The target is the DNA recombinase RecA from Capnocytophaga. Its site has two parts: a glycine-rich loop leading into a helix, and a neighbouring, largely helical patch. All structures and outcomes here are computed predictions, untested by experiment.

Target sequence: MSFTTQQRKELTALKGIGDVFVTRLEQMGLDSVDKLAEASVDFILSAGAAITKSTCYKNSPQARKAAEEAIYWATEKLKKENVT

Starting minibinder, 76 residues: SNMSYEELEAYGREKGPGGEKISLEDIKKYYSDEDIAMMKELAKDEEKYLAYAKEQFDDIEDIAIMVAYGRIILNQ

A model of the two together, with the target as the first chain:
Amino acid sequence: MSFTTQQRKELTALKGIGDVFVTRLEQMGLDSVDKLAEASVDFILSAGAAITKSTCYKNSPQARKAAEEAIYWATEKLKKENVT
Amino acid sequence: SNMSYEELEAYGREKGPGGEKISLEDIKKYYSDEDIAMMKELAKDEEKYLAYAKEQFDDIEDIAIMVAYGRIILNQ
């Protein structure tokens, strides 16, 4: 499974999130809005560090901010869908 | 864009987290001594360090911030 073209466009419009980051989310199994909304920042950073083989990524303020933005986007996406 | 290493450094210093000037003290808030030592060794080779940054981030601002971090760490 993977994000739709529109979902990917919305994600990559977020500050600090590009195609590499979104592909990384899919690689770690967070490949839908529901799954991303349930994720924790610490899981995204730990799985990202494993994929990139970098201990610095786990501690990166830029990576933390990107993960926070992605989770927030997914949470807001679910709220919007549930209201309509 | 085809930014040089020096141009990336300058951009990263300007765009640092929170819009503030980057300092070693700020880097130490985020990174352990072990991380900083590893980054220092990588940053001795600009091509290797830039490749490392590009493996972590695809946003030019984030890559530039990493280049600035490497320069600050090397100047210690």

The first part spans target K15 to R24. There, binder D58 hydrogen-bonds to the target backbone from G18 to F21, and binder E61 forms a salt bridge with target K15. The second spans target T52 to A63, where binder Y31, D35, M38 and M39 gather around target C56. The incumbent is the best design so far, initially this one, and every substitution is made on it.

## Step 1: Y31, E55, Q56

There is reason to expect that Y31->F, E55->Q and Q56->N together weaken binding. In the incumbent, Y31 lies against target C56, N59 and S60, while the backbones of the other two bond to target R24. The changes are conservative, yet the variant has no reliable placement, and their effects cannot be separated.

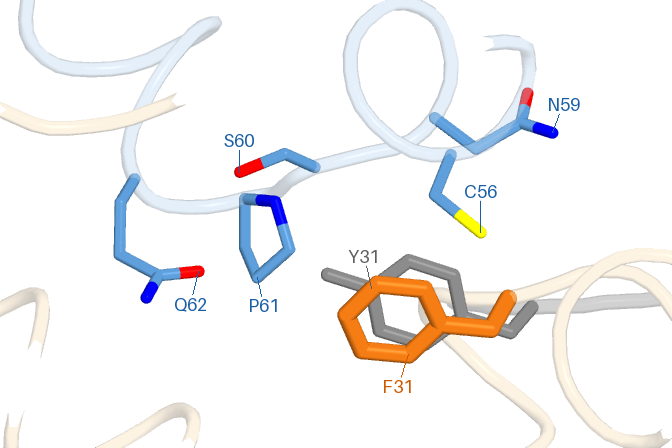
Y31->F, overlaid on the incumbent's pose, with the old side chain gray, the new one orange and target C56, N59 and S60 among the blue residues. Each close-up shows one of several predicted models, with close polar atoms joined by dashes; the text follows the consensus of the predictions, so the two can differ.

## Step 2: Y31, Y52, E61

With Y31->H, Y52->Q and E61->D, predicted binding goes down sharply. Binder Y52 normally hydrogen-bonds to target S54. The new arrangement is uncertain, but a smaller ring at 31 may cover less surface, and a shorter acid at 61 may struggle to reach target K15.

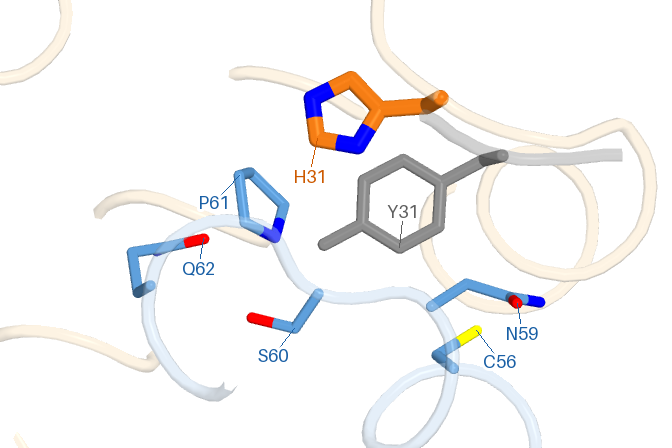
Y31->H, overlaid near target C56, N59 and S60.

## Step 3: Y52, Y69

The mutant with Y52->N and Y69->M is predicted to be affinity-reducing. It gives up two rings, one beside target S54 and one just grazing target P61 and Q62. Without a dependable pose, either could be responsible.

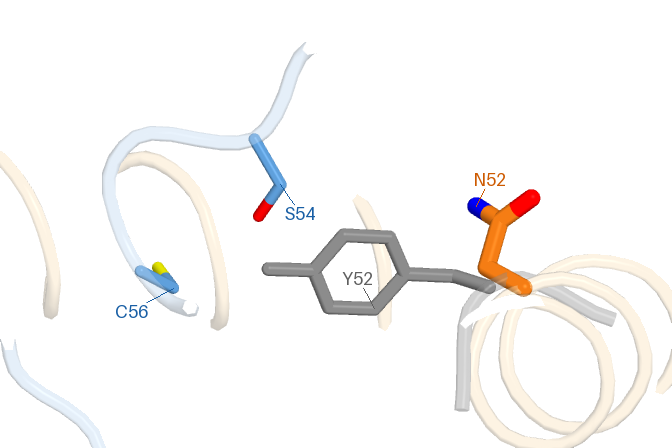
Y52->N, overlaid near target S54 and C56.

## Step 4: Y31, D35

We can expect Y31->W with D35->N to make binding much weaker. D35, on binder helix 3, hydrogen-bonds to target T55 and N59. An amide may serve those bonds poorly, or tryptophan may crowd the patch; the modelled complex is too uncertain to tell.

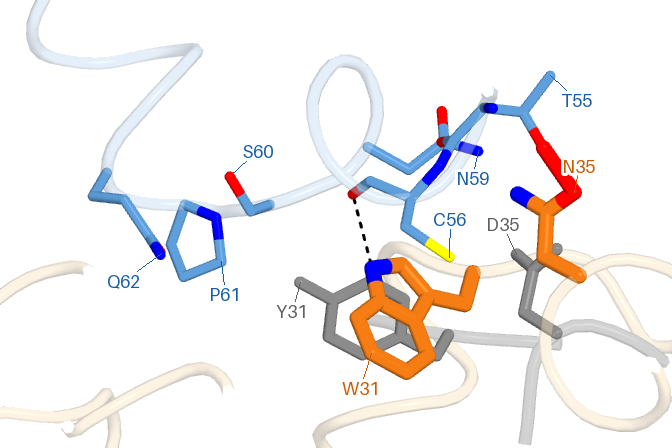
Y31->W and D35->N with target T55, C56, N59 and S60.

## Step 5: E55

On making E55->N, computed binding goes down. This position on binder helix 4 bonds to target R24 through its backbone, which asparagine also offers. The variant cannot be placed reliably, and the old contact does not explain the loss.

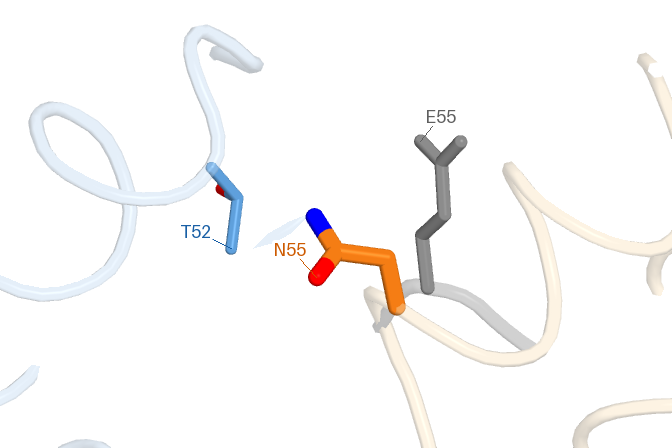
E55->N beside target T52.

## Step 6: Y52

Y52->R is classed as affinity-reducing in the prediction. The tyrosine that bonds to target S54 becomes a flexible, charged chain, and no clear pose emerges. Arginine is perhaps a poor replacement for the ring's flat surface.

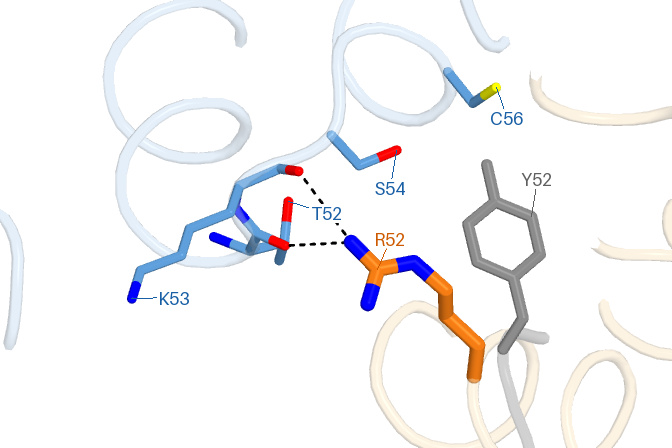
Y52->R with target T52, K53, S54 and C56.

## Step 7: D35, E55, F57

D35->E, E55->N and F57->G are together expected to make binding much weaker. Binder F57 reaches from a loop to rest on target Q62 and A63. Glycine removes that ring, and a longer acid at 35 may misalign its hydrogen bonds, though the new contacts are unresolved.

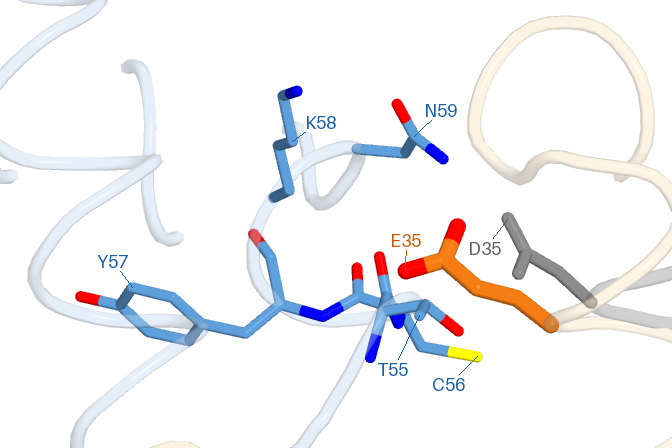
D35->E, overlaid near target T55, C56 and N59.

## Step 8: D58

With D58->T, modelled binding goes down. The aspartate meets the target backbone at the start of a helix, where exposed NH groups typically welcome a carboxylate. Neutral threonine probably cannot fill that role, and the binder's position becomes doubtful.

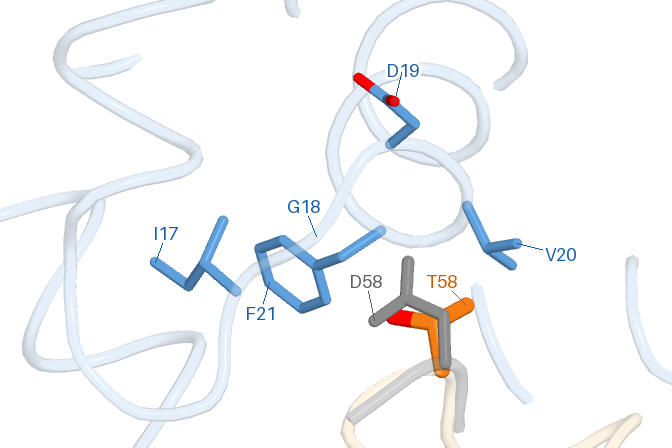
D58->T, overlaid near target I17 to F21.

## Step 9: Y52, Q56

The mutant with Y52->F and Q56->L is predicted to be strongly affinity-enhancing, and becomes the incumbent. Binder F52 trades the bond to target S54 for packing against target C56. L56 keeps its backbone bond to target R24 and its contact with target Y57, and adds target T52. Binder D35, F57 and D58 also gain packing. A more hydrophobic face on helix 4 seems to suit this patch, although neither substitution can take the credit alone.

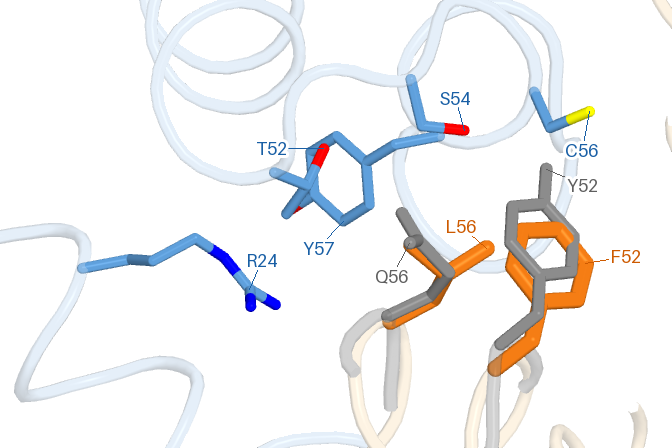
Q56->L and Y52->F with target R24, T52, S54, C56 and Y57.

## Step 10: D35, F57, D62

There is reason to expect that D35->T, F57->L and D62->A make binding much weaker. In the incumbent, D35 holds target T55 and N59, F57 spreads across target Y57, S60, Q62 and A63, and D62 meets target Q62. Disturbing so much at once leaves no credible pose and no single culprit.

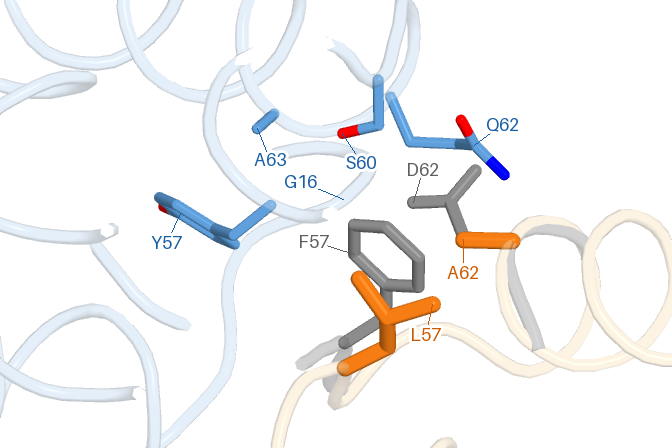
F57->L and D62->A, overlaid near target G16, Y57, Q62 and A63.

## Step 11: D62

With D62->S alone, predicted binding goes up, and the serine is carried forward. Like aspartate, it touches target Q62 and bonds to it through the binder backbone. Elsewhere, binder Y31 gains a hydrogen bond to target S60, and binder P17 and L56 reach target P61 and C56 respectively. Binder D58 loses its contact with target I17 and its bonds to target G18 and F21. A small neutral residue may let the binder settle toward the helical patch.

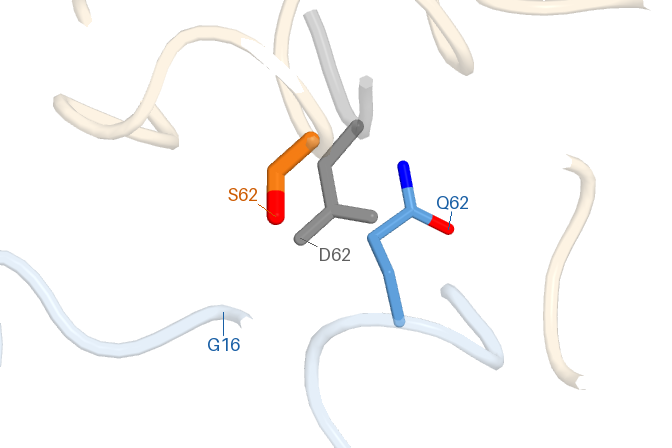
D62->S with target G16 and Q62.

## Step 12: E55

E55->N, on this newer background, is predicted to be roughly affinity-neutral, so the incumbent stands. Asparagine preserves the backbone bond to target R24 and adds a bond to the backbone of target T52, to no evident benefit. Set beside step 5, this suggests that its cost depends on the surrounding interface.

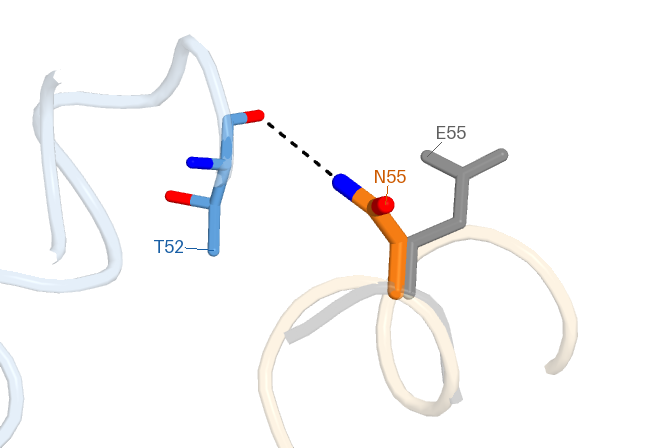
E55->N beside target T52.

## Step 13: F52, E61, I65

We can expect F52->Y, E61->Q and I65->T to weaken binding. Binder Y52 regains the bond to target S54 while still touching target C56, and T65 still meets target Q62. However, Q61 loses the salt bridge to target K15, and binder L56 and F57 slip off target C56 and S60 respectively. Those losses plausibly outweigh the recovered bond.

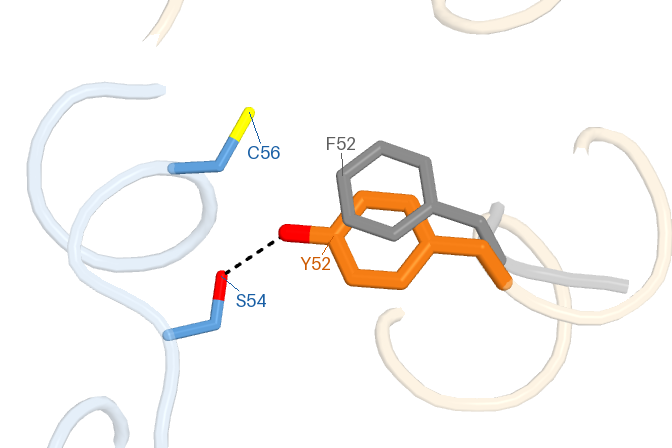
F52->Y with target S54 and C56.

## Step 14: P17

On making P17->L, computed binding goes down. The binder's loop proline rests against target P61, whereas leucine finds no lasting contact. Proline's rigid ring may hold the loop in the shape that reaches the target.

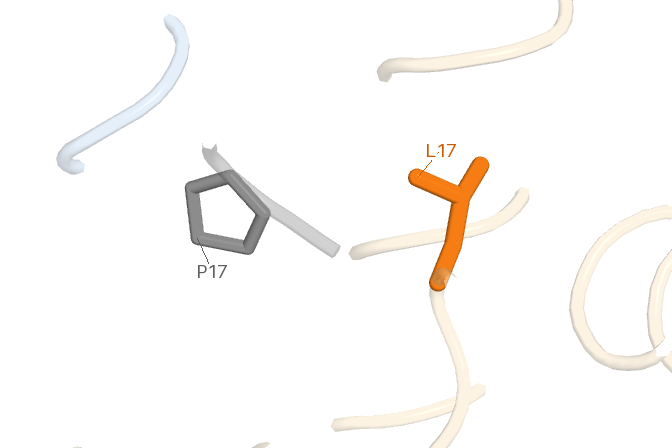
P17->L, with the old binder overlaid on the new pose and no target residue near enough to draw.

## Step 15: S32, M38, D59

The mutant with S32->T, M38->E and D59->I is predicted to be affinity-enhancing, and all three pass into the incumbent. Position 32 still only brushes target N59, E38 largely withdraws from target C56, and I59 lies against target G16 as aspartate does. Binder E61 keeps its salt bridge but loses packing with target K15. These contacts do not explain the gain, though removing an acid between binder D58 and E61 might ease repulsion.

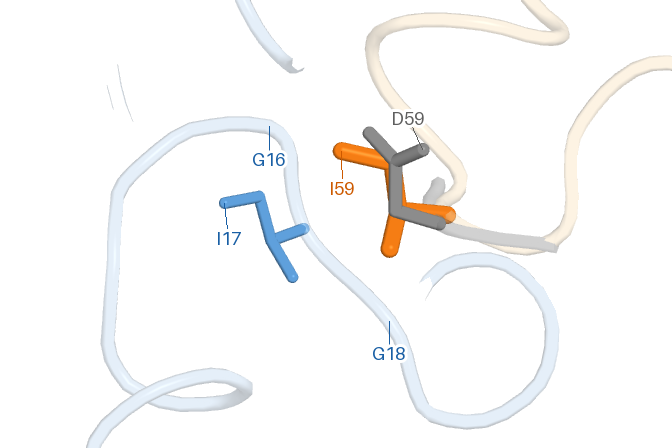
D59->I with target G16, I17 and G18.

## Step 16: D35

D35->P is expected to make binding much weaker. Proline cannot reproduce aspartate's hydrogen bonds to target T55 and N59, and may also distort binder helix 3. Either could explain why no trustworthy pose remains.

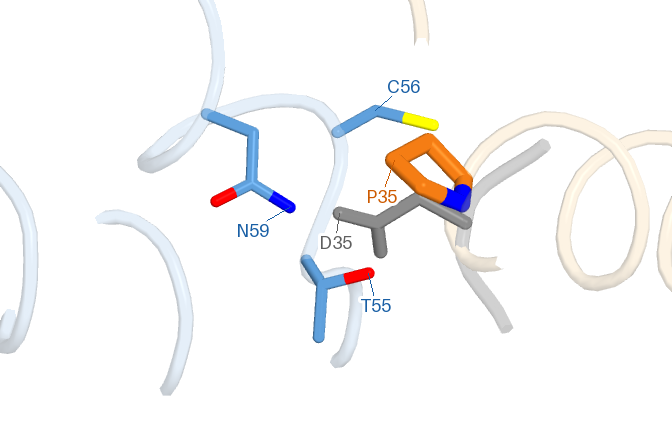
D35->P with target T55, C56 and N59.

## Step 17: Y30, L56, F57

With Y30->R, L56->K and F57->L, modelled binding goes down steeply. Binder Y30 ordinarily covers target P61, and L56 sits among target T52, C56 and Y57. The new geometry is unresolved, but burying charges there would probably be costly, and the ring at binder 57 is gone too.

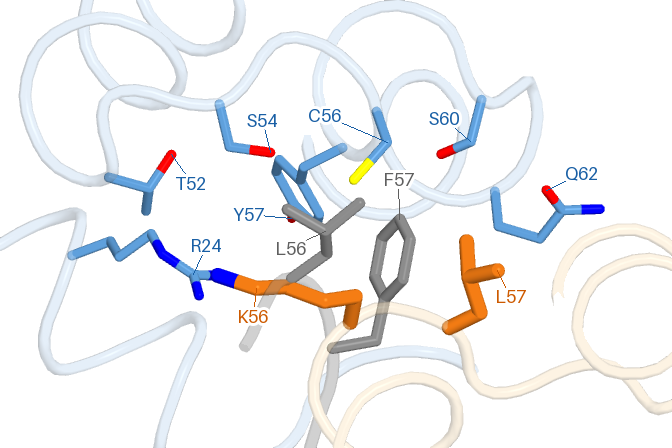
L56->K and F57->L with target R24, T52, C56, Y57 and Q62.

## Step 18: F57, D58, S62

The mutant with F57->Q, D58->W and S62->T is predicted to be strongly affinity-reducing. The binder loop loses both its ring against the helical patch and its carboxylate against target D19 and V20, while threonine adds bulk beside target Q62. Both parts of the site probably suffer, though the variant has no convincing placement.

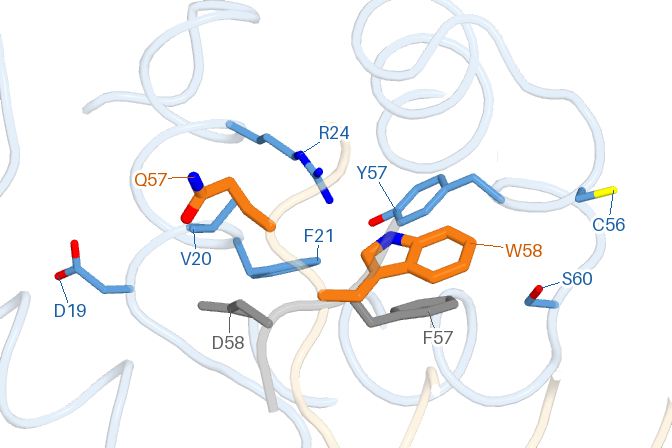
D58->W and F57->Q, overlaid near target D19, V20, Y57 and S60.

## Step 19: Y31

There is reason to expect that Y31->I makes binding much weaker. Tyrosine spans target C56, N59 and S60 and hydrogen-bonds to the last. Isoleucine lacks both the reach and the hydroxyl, which plausibly explains the ill-defined complex.

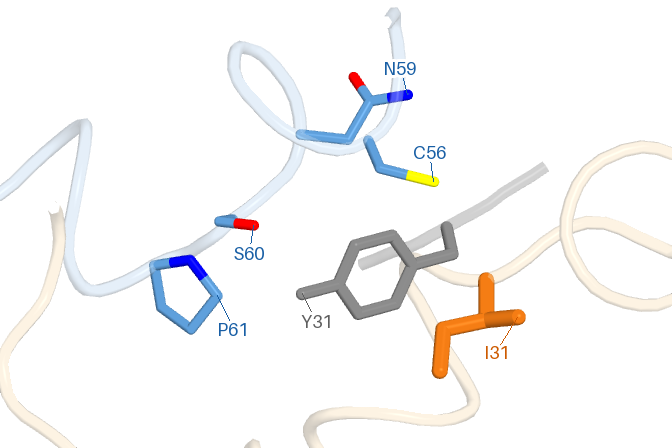
Y31->I, overlaid near target C56, N59, S60 and P61.

## What the predictions favor

The best design comes from step 15 and is predicted to bind far better than the start. It carries S32->T, M38->E, Y52->F, Q56->L, D59->I and D62->S.

Final sequence: SNMSYEELEAYGREKGPGGEKISLEDIKKYYTDEDIAEMKELAKDEEKYLAFAKELFDIIESIAIMVAYGRIILNQ

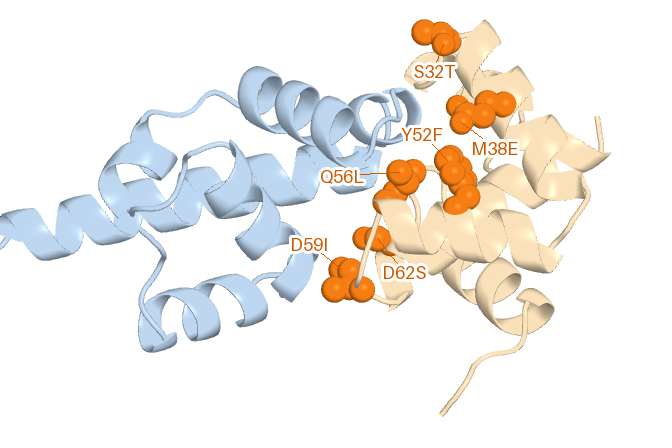
The final complex, with the target pale blue, the binder pale orange and side chains that differ from the start as orange spheres.

On the helical patch around target C56, the predictions favor a hydrophobic binder face of F52, L56 and F57, although these were only varied alongside other changes. Beside it they favor binder Y31 for its ring and hydroxyl, D35 for its hydrogen bonds, P17 against target P61, and a small neutral serine at 62. At the glycine-rich loop they favor binder D58 against the target backbone and, less certainly, E61 opposite target K15 and I59 over target G16.

They argue against replacing the binder's ring at 31 with a branched chain, putting proline at 35, or giving up the acid at 58. Polar or charged residues at binder 52 and 56, and non-aromatic ones at 57, also look best avoided. Overall, the modelled target prefers close nonpolar packing flanked by well-placed acids, and an added hydrogen bond does not by itself improve a design.